Interviewer: The target is Transcription regulator AsnC/Lrp ligand binding domain-containing protein.

Target sequence: MPKSDQTSWVFANVKGGITRTISQLRKVNNVESVTPVTGRFDLIIKLRTNEPNKTFNIVEKIRKIKGIASTQTGISLQKISNAKKNESEDPIAFALVKVKGAFKNVLQKINTFPNFVEAHVIPGEFDIFAAFHGYSPEELLETSVEKLGSINGVTAMETLVAWTPTSPY

Starting binder: MEYRLRGWEITLRFRVDPNGNARFTIRFEPIDDDDDEDDDSLEEVVKHLKELLSLAIQFYEKQ

Backbone model:
């Protein structure tokens, strides 16, 4: 994963046939994951490329898929990932986090949380996009209020909860 | 619905759009420092969150 590796996130809304749409998305090159969520978006799509201009072409392919109603793309400007990957079947939740002040401090604090998966600075309405394991409703509230909410500079959060046909919740 | 927990206002909103897609949003906004209103019961917030998540997933799985 050298310096040429770029992560981008595509937040998508679906018009009909979400399972069929997910299947088609997973066939697109450079799509690393497709995760259905609850919240303001239907799907969170992770892209990995070694060339910045490939992201535009991939997004155009995604937008041509019939089930896709709309997309928003965030290129990760800074990222941090949990080096200790746990082999967990726990559901994943994502947080959209608004930050006043320095993003680096918030990323460093997120990195201390044991259920942390990855976090990204993404331009837009929110500043940081983060993923976490362990998402019983109790764990979701703890991660949000006790962990993210305790970080100096965090001024708003919105949570998107992953699901599958066999997922808990 | 809105809840108060440890300095945060938690907003849980569920709606189904005209295309039948569920929109379940969970938002957190800070409460003013000089506000000393009591927290809601954690157990009650957890219970309602469970119910809404389950409902949202049922809508998604039917589509």
């Amino acid at each position: 994963m050298p310096k040429s590796d770029q992560t981008s996130w595509v937040f998508a809304n679906v018009k009909g046939g979400i399972t069929r749409t997910i299947s088609q998305l997973r066939k697109v090159n450079n799509v690393e994951s497709v995760t259905p969520v609850t919240g303001r978006f239907d799907l969170i799509i992770k892209l990995r490329t070694n060339e910045p201009n490939k992201t535009f072409n991939i997004v155009e392919k995604i937008r041509k898929i019939k089930g896709i109603a709309s997309t928003q793309t965030g290129i990760s400007l800074q990222k941090i990932s949990n080096a200790k990957k746990n082999e967990s079947e726990d559901p994943i939740a994502f947080a959209l986090v608004k930050v006043k002040g320095a993003f680096k401090n918030v990323l460093q604090k997120i990195n201390t949380f044991p259920n942390f998966v990855e976090a990204h600075v993404i331009p837009g309405e929110f500043d940081i996009f983060a993923a976490f394991h362990g998402y019983s409703p109790e764990e979701l509230l703890e991660t949000s209020v006790e962990k993210l909410g305790s970080i100096n500079g965090v001024t708003a959060m919105e949570t998107l909860v992953a699901w599958t046909p066999t997922s808990p919740y | 619905m809105e809840y108060r927990l440890r300095g945060w206002e938690i907003t849980l909103r569920f709606r189904v759009d005209p295309n039948g897609n569920a929109r379940f949003t969970i938002r957190f906004e800070p409460i003013d420092d000089d506000d000393d209103e009591d927290d809601d019961s954690l157990e009650e917030v957890v219970k309602h969150l469970k119910e809404l998540l389950s409902l949202a997933i049922q809508f998604y799985e039917k589509q």

Designer: Structures and binding changes alike are a model's predictions for each variant, not measurements.

Interviewer: What do N21R and F28Y do to the binder?

Designer: Computed binding goes up, making this mutant the running best. N21 hydrogen-bonds to the backbone of target V14; arginine bonds to G16's backbone instead and forms a salt bridge with D42. On the same binder strand, Y28 keeps phenylalanine's backbone pairing with target M157 and adds a hydrogen bond to S144. Either could explain the gain.

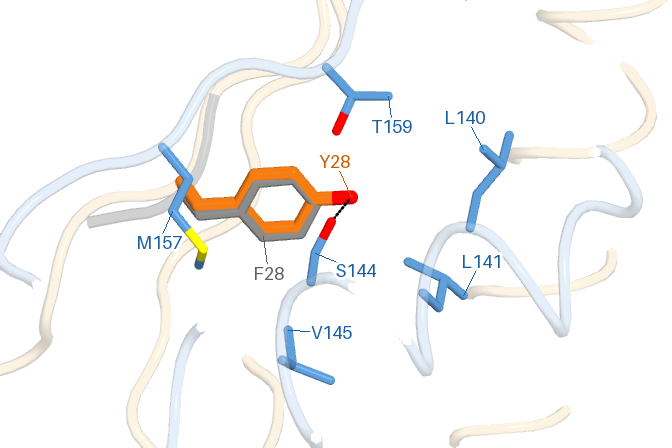
F28Y near target S144, V145 and M157, with the old side chain gray, the new one orange and target residues blue. Here and below, any dashes link polar atoms that lie close in one sampled model; the text counts only contacts that most of the models share.

Interviewer: Building on that, what about R6V, R23L and V45F?

Designer: They are expected to hurt badly, and no reliable complex emerges. The arginines form salt bridges with target E146 and D42, which hydrophobic replacements cannot do. Phenylalanine may also crowd target L141.

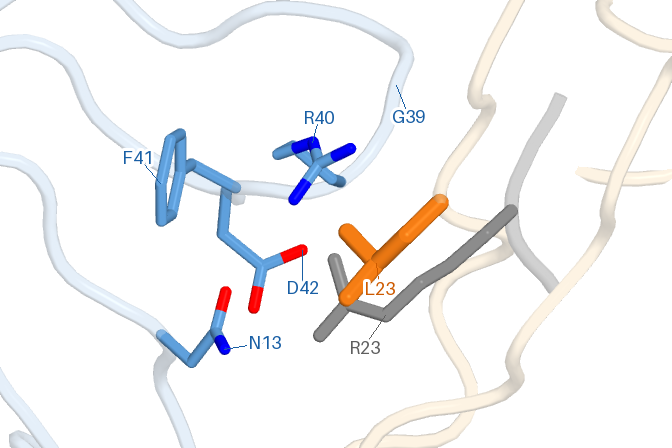
R23L, laid onto the earlier pose, near target N13, G39 and D42.

Interviewer: And R6I with R23N?

Designer: Computed binding falls sharply, again with an uncertain pose. Asparagine is polar, but short and uncharged, so this pair also gives up the charges facing target E146 and D42.

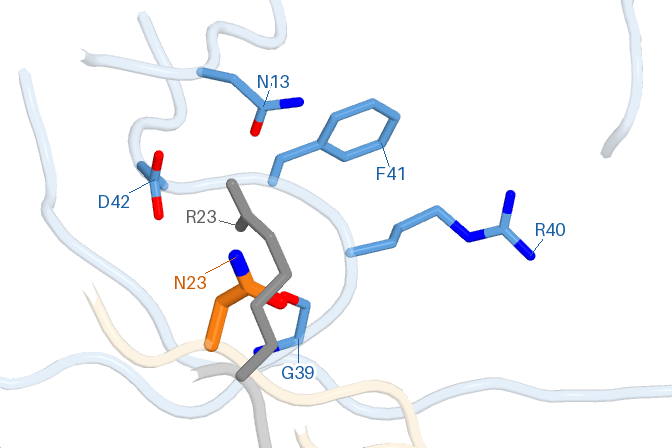
R23N, laid onto the earlier pose, near target N13, R40 and D42.

Interviewer: How do L5I, V46D and E61F fare?

Designer: Computed binding goes far down. Isoleucine only grazes target V145, where leucine packs, and D46 puts a negative charge against target E138. Those costs plausibly outweigh F61 reaching target P165 as well as W163.

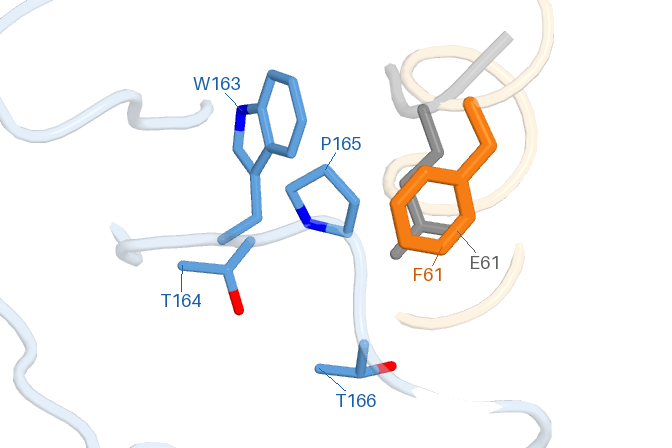
E61F beside target W163 and P165.

Interviewer: Suppose we make R23Q and E61H.

Designer: Computed binding holds about level, so the running best stays. Glutamine loses the salt bridge to target D42, while histidine adds contact with target P165 and a hydrogen bond to T164's backbone. Either these changes offset each other or that bridge is dispensable here.

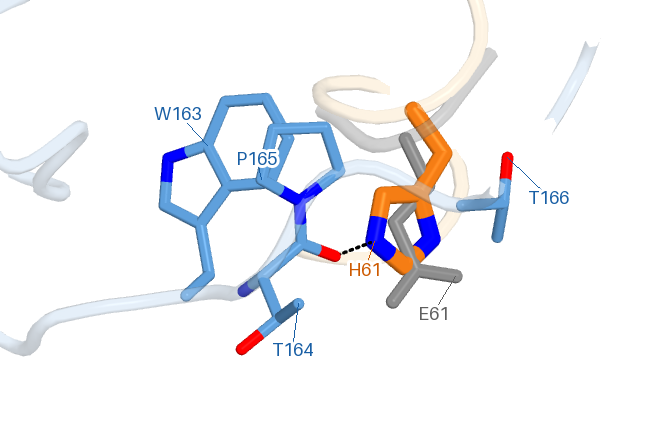
E61H near target W163, T164 and P165.

Interviewer: What happens with F24M and I57V?

Designer: They are expected to hurt. M24 keeps the backbone pairing with target G39 and adds contact with T38, while V57 still meets target W163. Binder Y60 loses its hydrogen bond to G39, but the contacts offer no clear explanation.

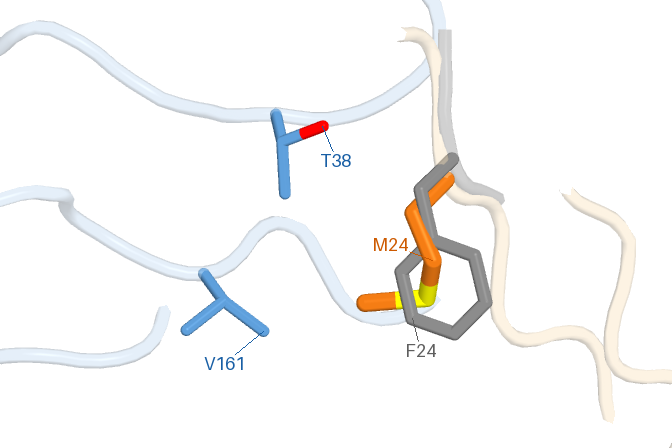
F24M near target T38 and V161.

Interviewer: And the binder helix mutations L53Y and Y60F?

Designer: Computed binding drops steeply. Y53 still touches target V161 and gains a hydrogen bond to A162's backbone. F60 keeps its packing but lacks the hydroxyl that bonds to target G39. That loss may matter, or tyrosine may be too bulky at 53.

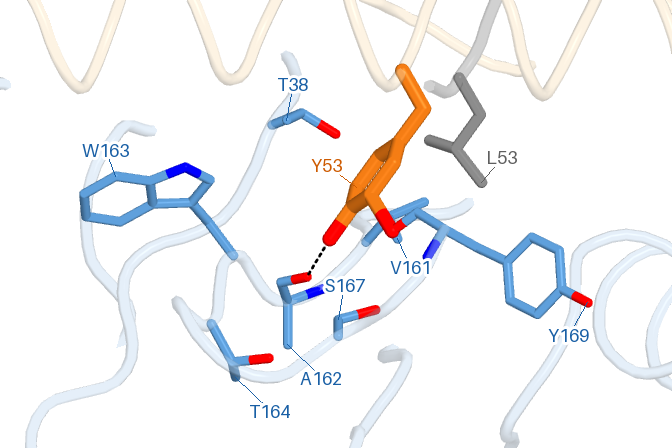
L53Y near target V161, A162 and W163.

Interviewer: What about R6K, T25I and Y60I?

Designer: Little change is expected, and they are not carried forward. Lysine preserves the salt bridge with target E146, and I25 extends the packing from target G39 to R40. I60 lies against target T38 and W163 without bonding to G39. That bond therefore looks optional, casting more suspicion on L53Y in the previous mutant.

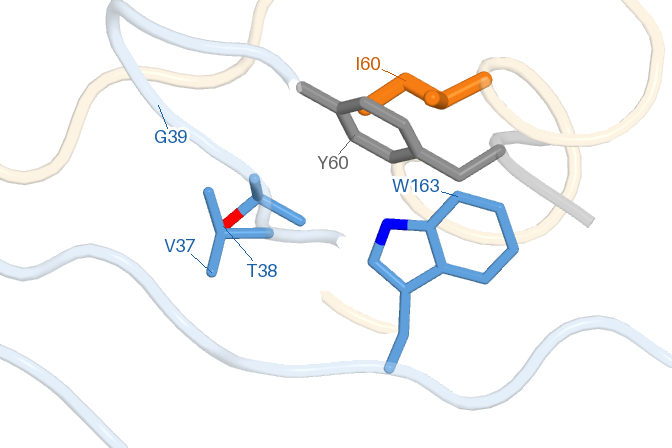
Y60I near target T38, G39 and W163.

Interviewer: How about L5A with L49I?

Designer: This pair is expected to hurt considerably. Alanine no longer reaches target V145. I49 still contacts target P137 and L141, so the lost packing at 5 is the more visible cause, though isoleucine's branching may also suit the helix less well.

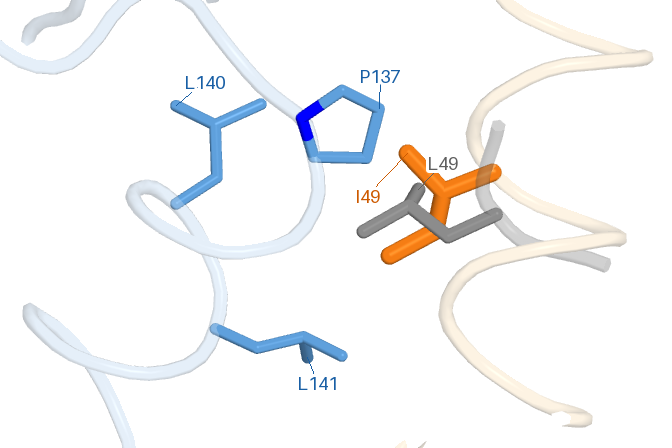
L49I near target P137, L140 and L141.

Interviewer: What comes of F24W, Y28R and L53F?

Designer: Computed binding plunges, and the model cannot place the binder with confidence. Arginine would put a charge where tyrosine's ring rests on target V145 and M157. The other mutations add bulk, so the blame could be shared.

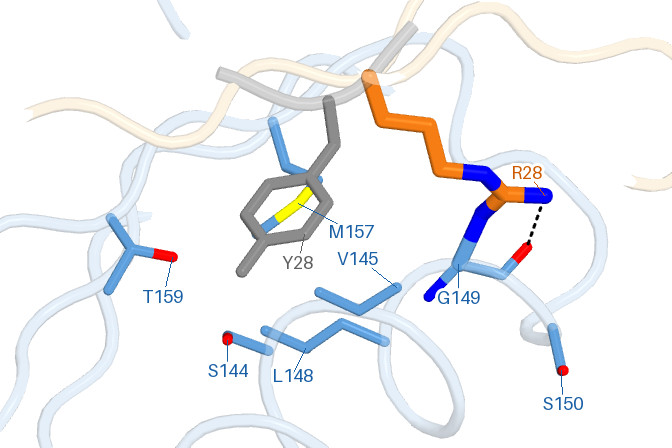
Y28R near target S144, V145 and M157.

Interviewer: And R23D with L49K?

Designer: A large drop in computed binding, with no dependable pose. Aspartate would face the like charge of target D42, and lysine would bring a charge to the hydrophobic patch at target P137 and L141. Both look unfavorable.

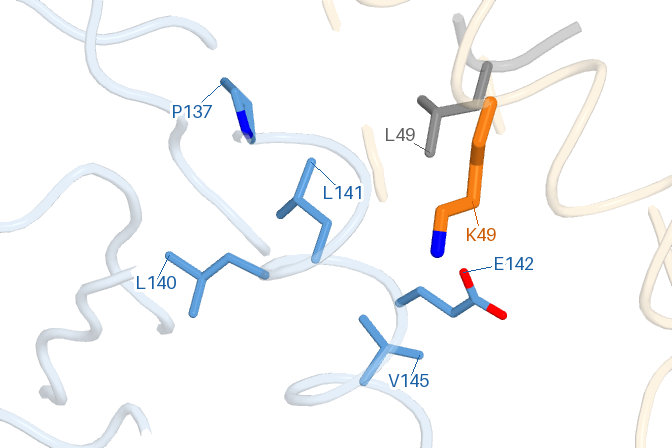
L49K near target P137, L140 and L141.

Interviewer: What do I26Y and R27M do?

Designer: They are expected to hurt greatly, leaving the pose in doubt. I26 pairs with target T159 through its backbone and packs against it, where tyrosine may not fit. Methionine removes a like charge near target R40, but also the salt bridge to E158.

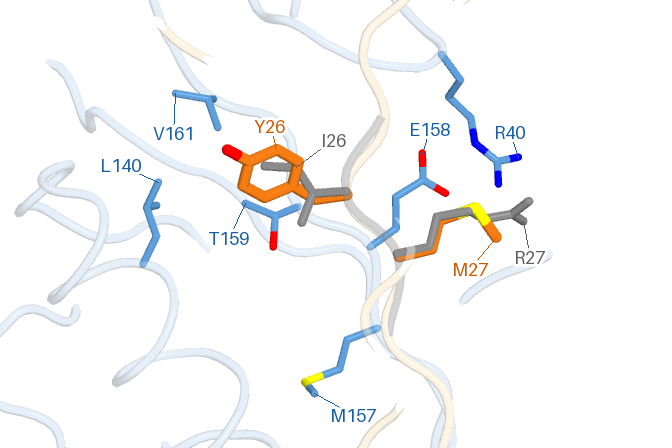
I26Y and R27M near target R40, E158 and T159.

Interviewer: Take R23K, T25F and L42R together.

Designer: They are expected to help, and this becomes the running best. K23 retains arginine's links to target N13 and D42, with its backbone-directed hydrogen bond moving from target G39 to R40. F25 covers R40 as well as G39. Binder position 42, previously without a lasting contact, now forms a salt bridge with target E146, while binder R6 loses its own. No single mutation can be credited.

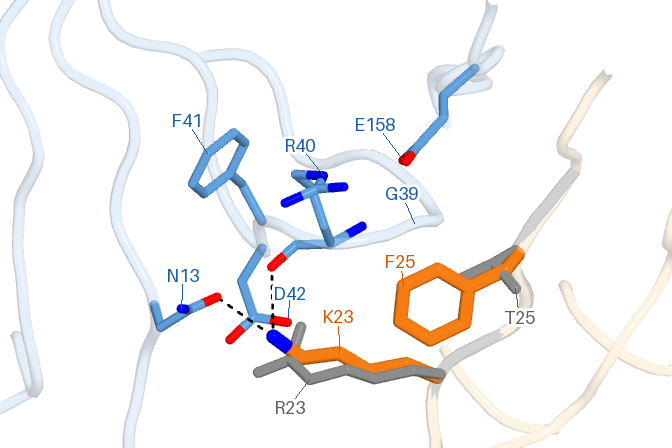
R23K and T25F near target N13, G39, R40 and D42.

Interviewer: From that design, what about R15E, L53M and I57A?

Designer: Computed binding goes down a long way. Binder position 15 makes no sustained contact either way. M53 leaves target V161 for P137 and L140, and A57 loses target W163, suggesting a poorer fit for the helix.

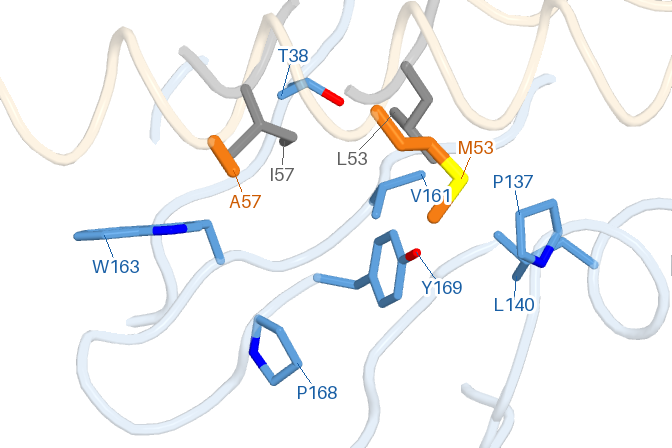
L53M and I57A near target P137, L140, V161 and W163.

Interviewer: And N19Y with I57A?

Designer: Those too are expected to hurt substantially. Asparagine in this binder loop only brushes the target, whereas tyrosine lies against its K15 and G16. A57 touches target P168 but again loses W163, a shared loss that points toward needing more than a methyl group here.

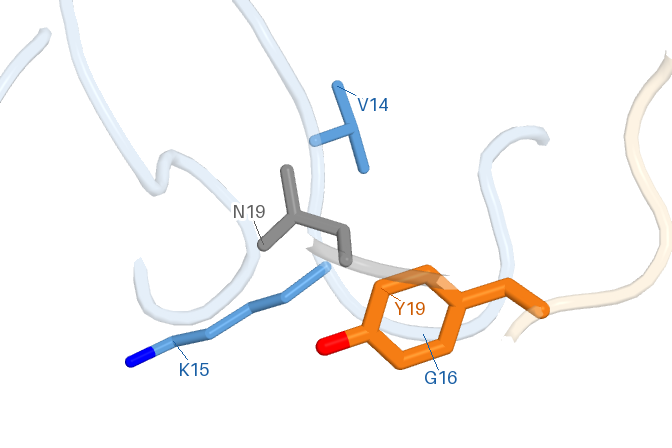
N19Y near target V14, K15 and G16, with the old binder laid onto the new pose.

Interviewer: How do L5Y, F24T and L53Y turn out?

Designer: Computed binding falls heavily. The binder shifts, Y5 loses target V145, and binder R6 comes away from V145 and E146. T24 adds a hydrogen bond to target G39 and Y53 one to T159, but these apparently cannot make up for the disturbed packing.

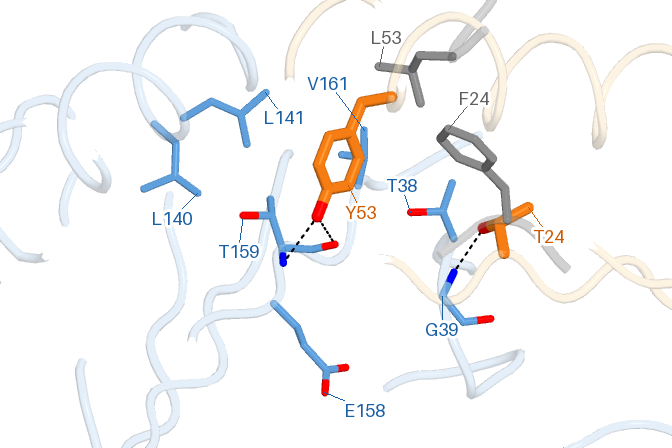
L53Y and F24T near target G39, L141, T159 and V161.

Interviewer: What about L5Y with L55R?

Designer: Computed binding goes sharply down, without a trustworthy pose. Tyrosine again replaces the leucine resting on target V145. Binder L55 has no regular target contact, so arginine there might act through the binder's own fold.

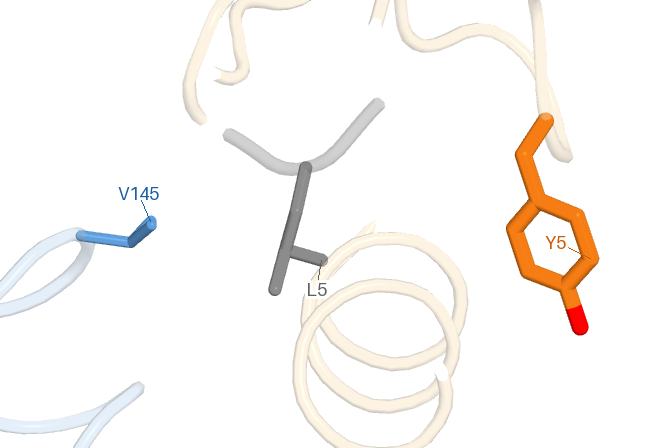
L5Y, laid onto the earlier pose, near target V145.

Interviewer: Which design comes out best overall?

Designer: The one carrying N21R, R23K, T25F, F28Y and L42R. Its computed binding is far above the start, and its interface is confidently predicted.

Final binder: MEYRLRGWEITLRFRVDPNGRAKFFIRYEPIDDDDDEDDDSREEVVKHLKELLSLAIQFYEKQ

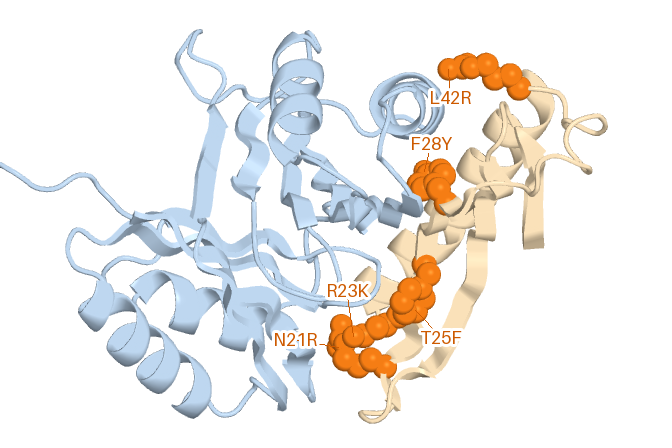
The final complex, with the target pale blue, the binder pale orange and side chains that differ from the start as orange spheres.

Interviewer: What does this target want from a binder?

Designer: The predictions favor a strand whose backbone at 24, 26 and 28 pairs with target G39, T159 and M157. Positive side chains suit the nearby acids: binder 21 and 23 face target D42, 27 faces E158, and 6 or 42 faces E146. Tyrosine at 28 offers packing plus hydrogen bonding, and a hydrophobic residue at 25 covers target G39 and R40.

They also favor well-fitted hydrophobic groups: binder L5 and W8 on target V145, V45 and L49 on L141, L53 on V161, and I57 on W163. Positions 60 and 61 seem more tolerant.

Since the mutations come in groups, the cautions are inferences: avoid charges at the hydrophobic contacts, acids facing target D42 or E138, rings at 26 or 53, shrinking 57 and replacing L5. Extra hydrogen bonds do not appear to rescue disrupted packing.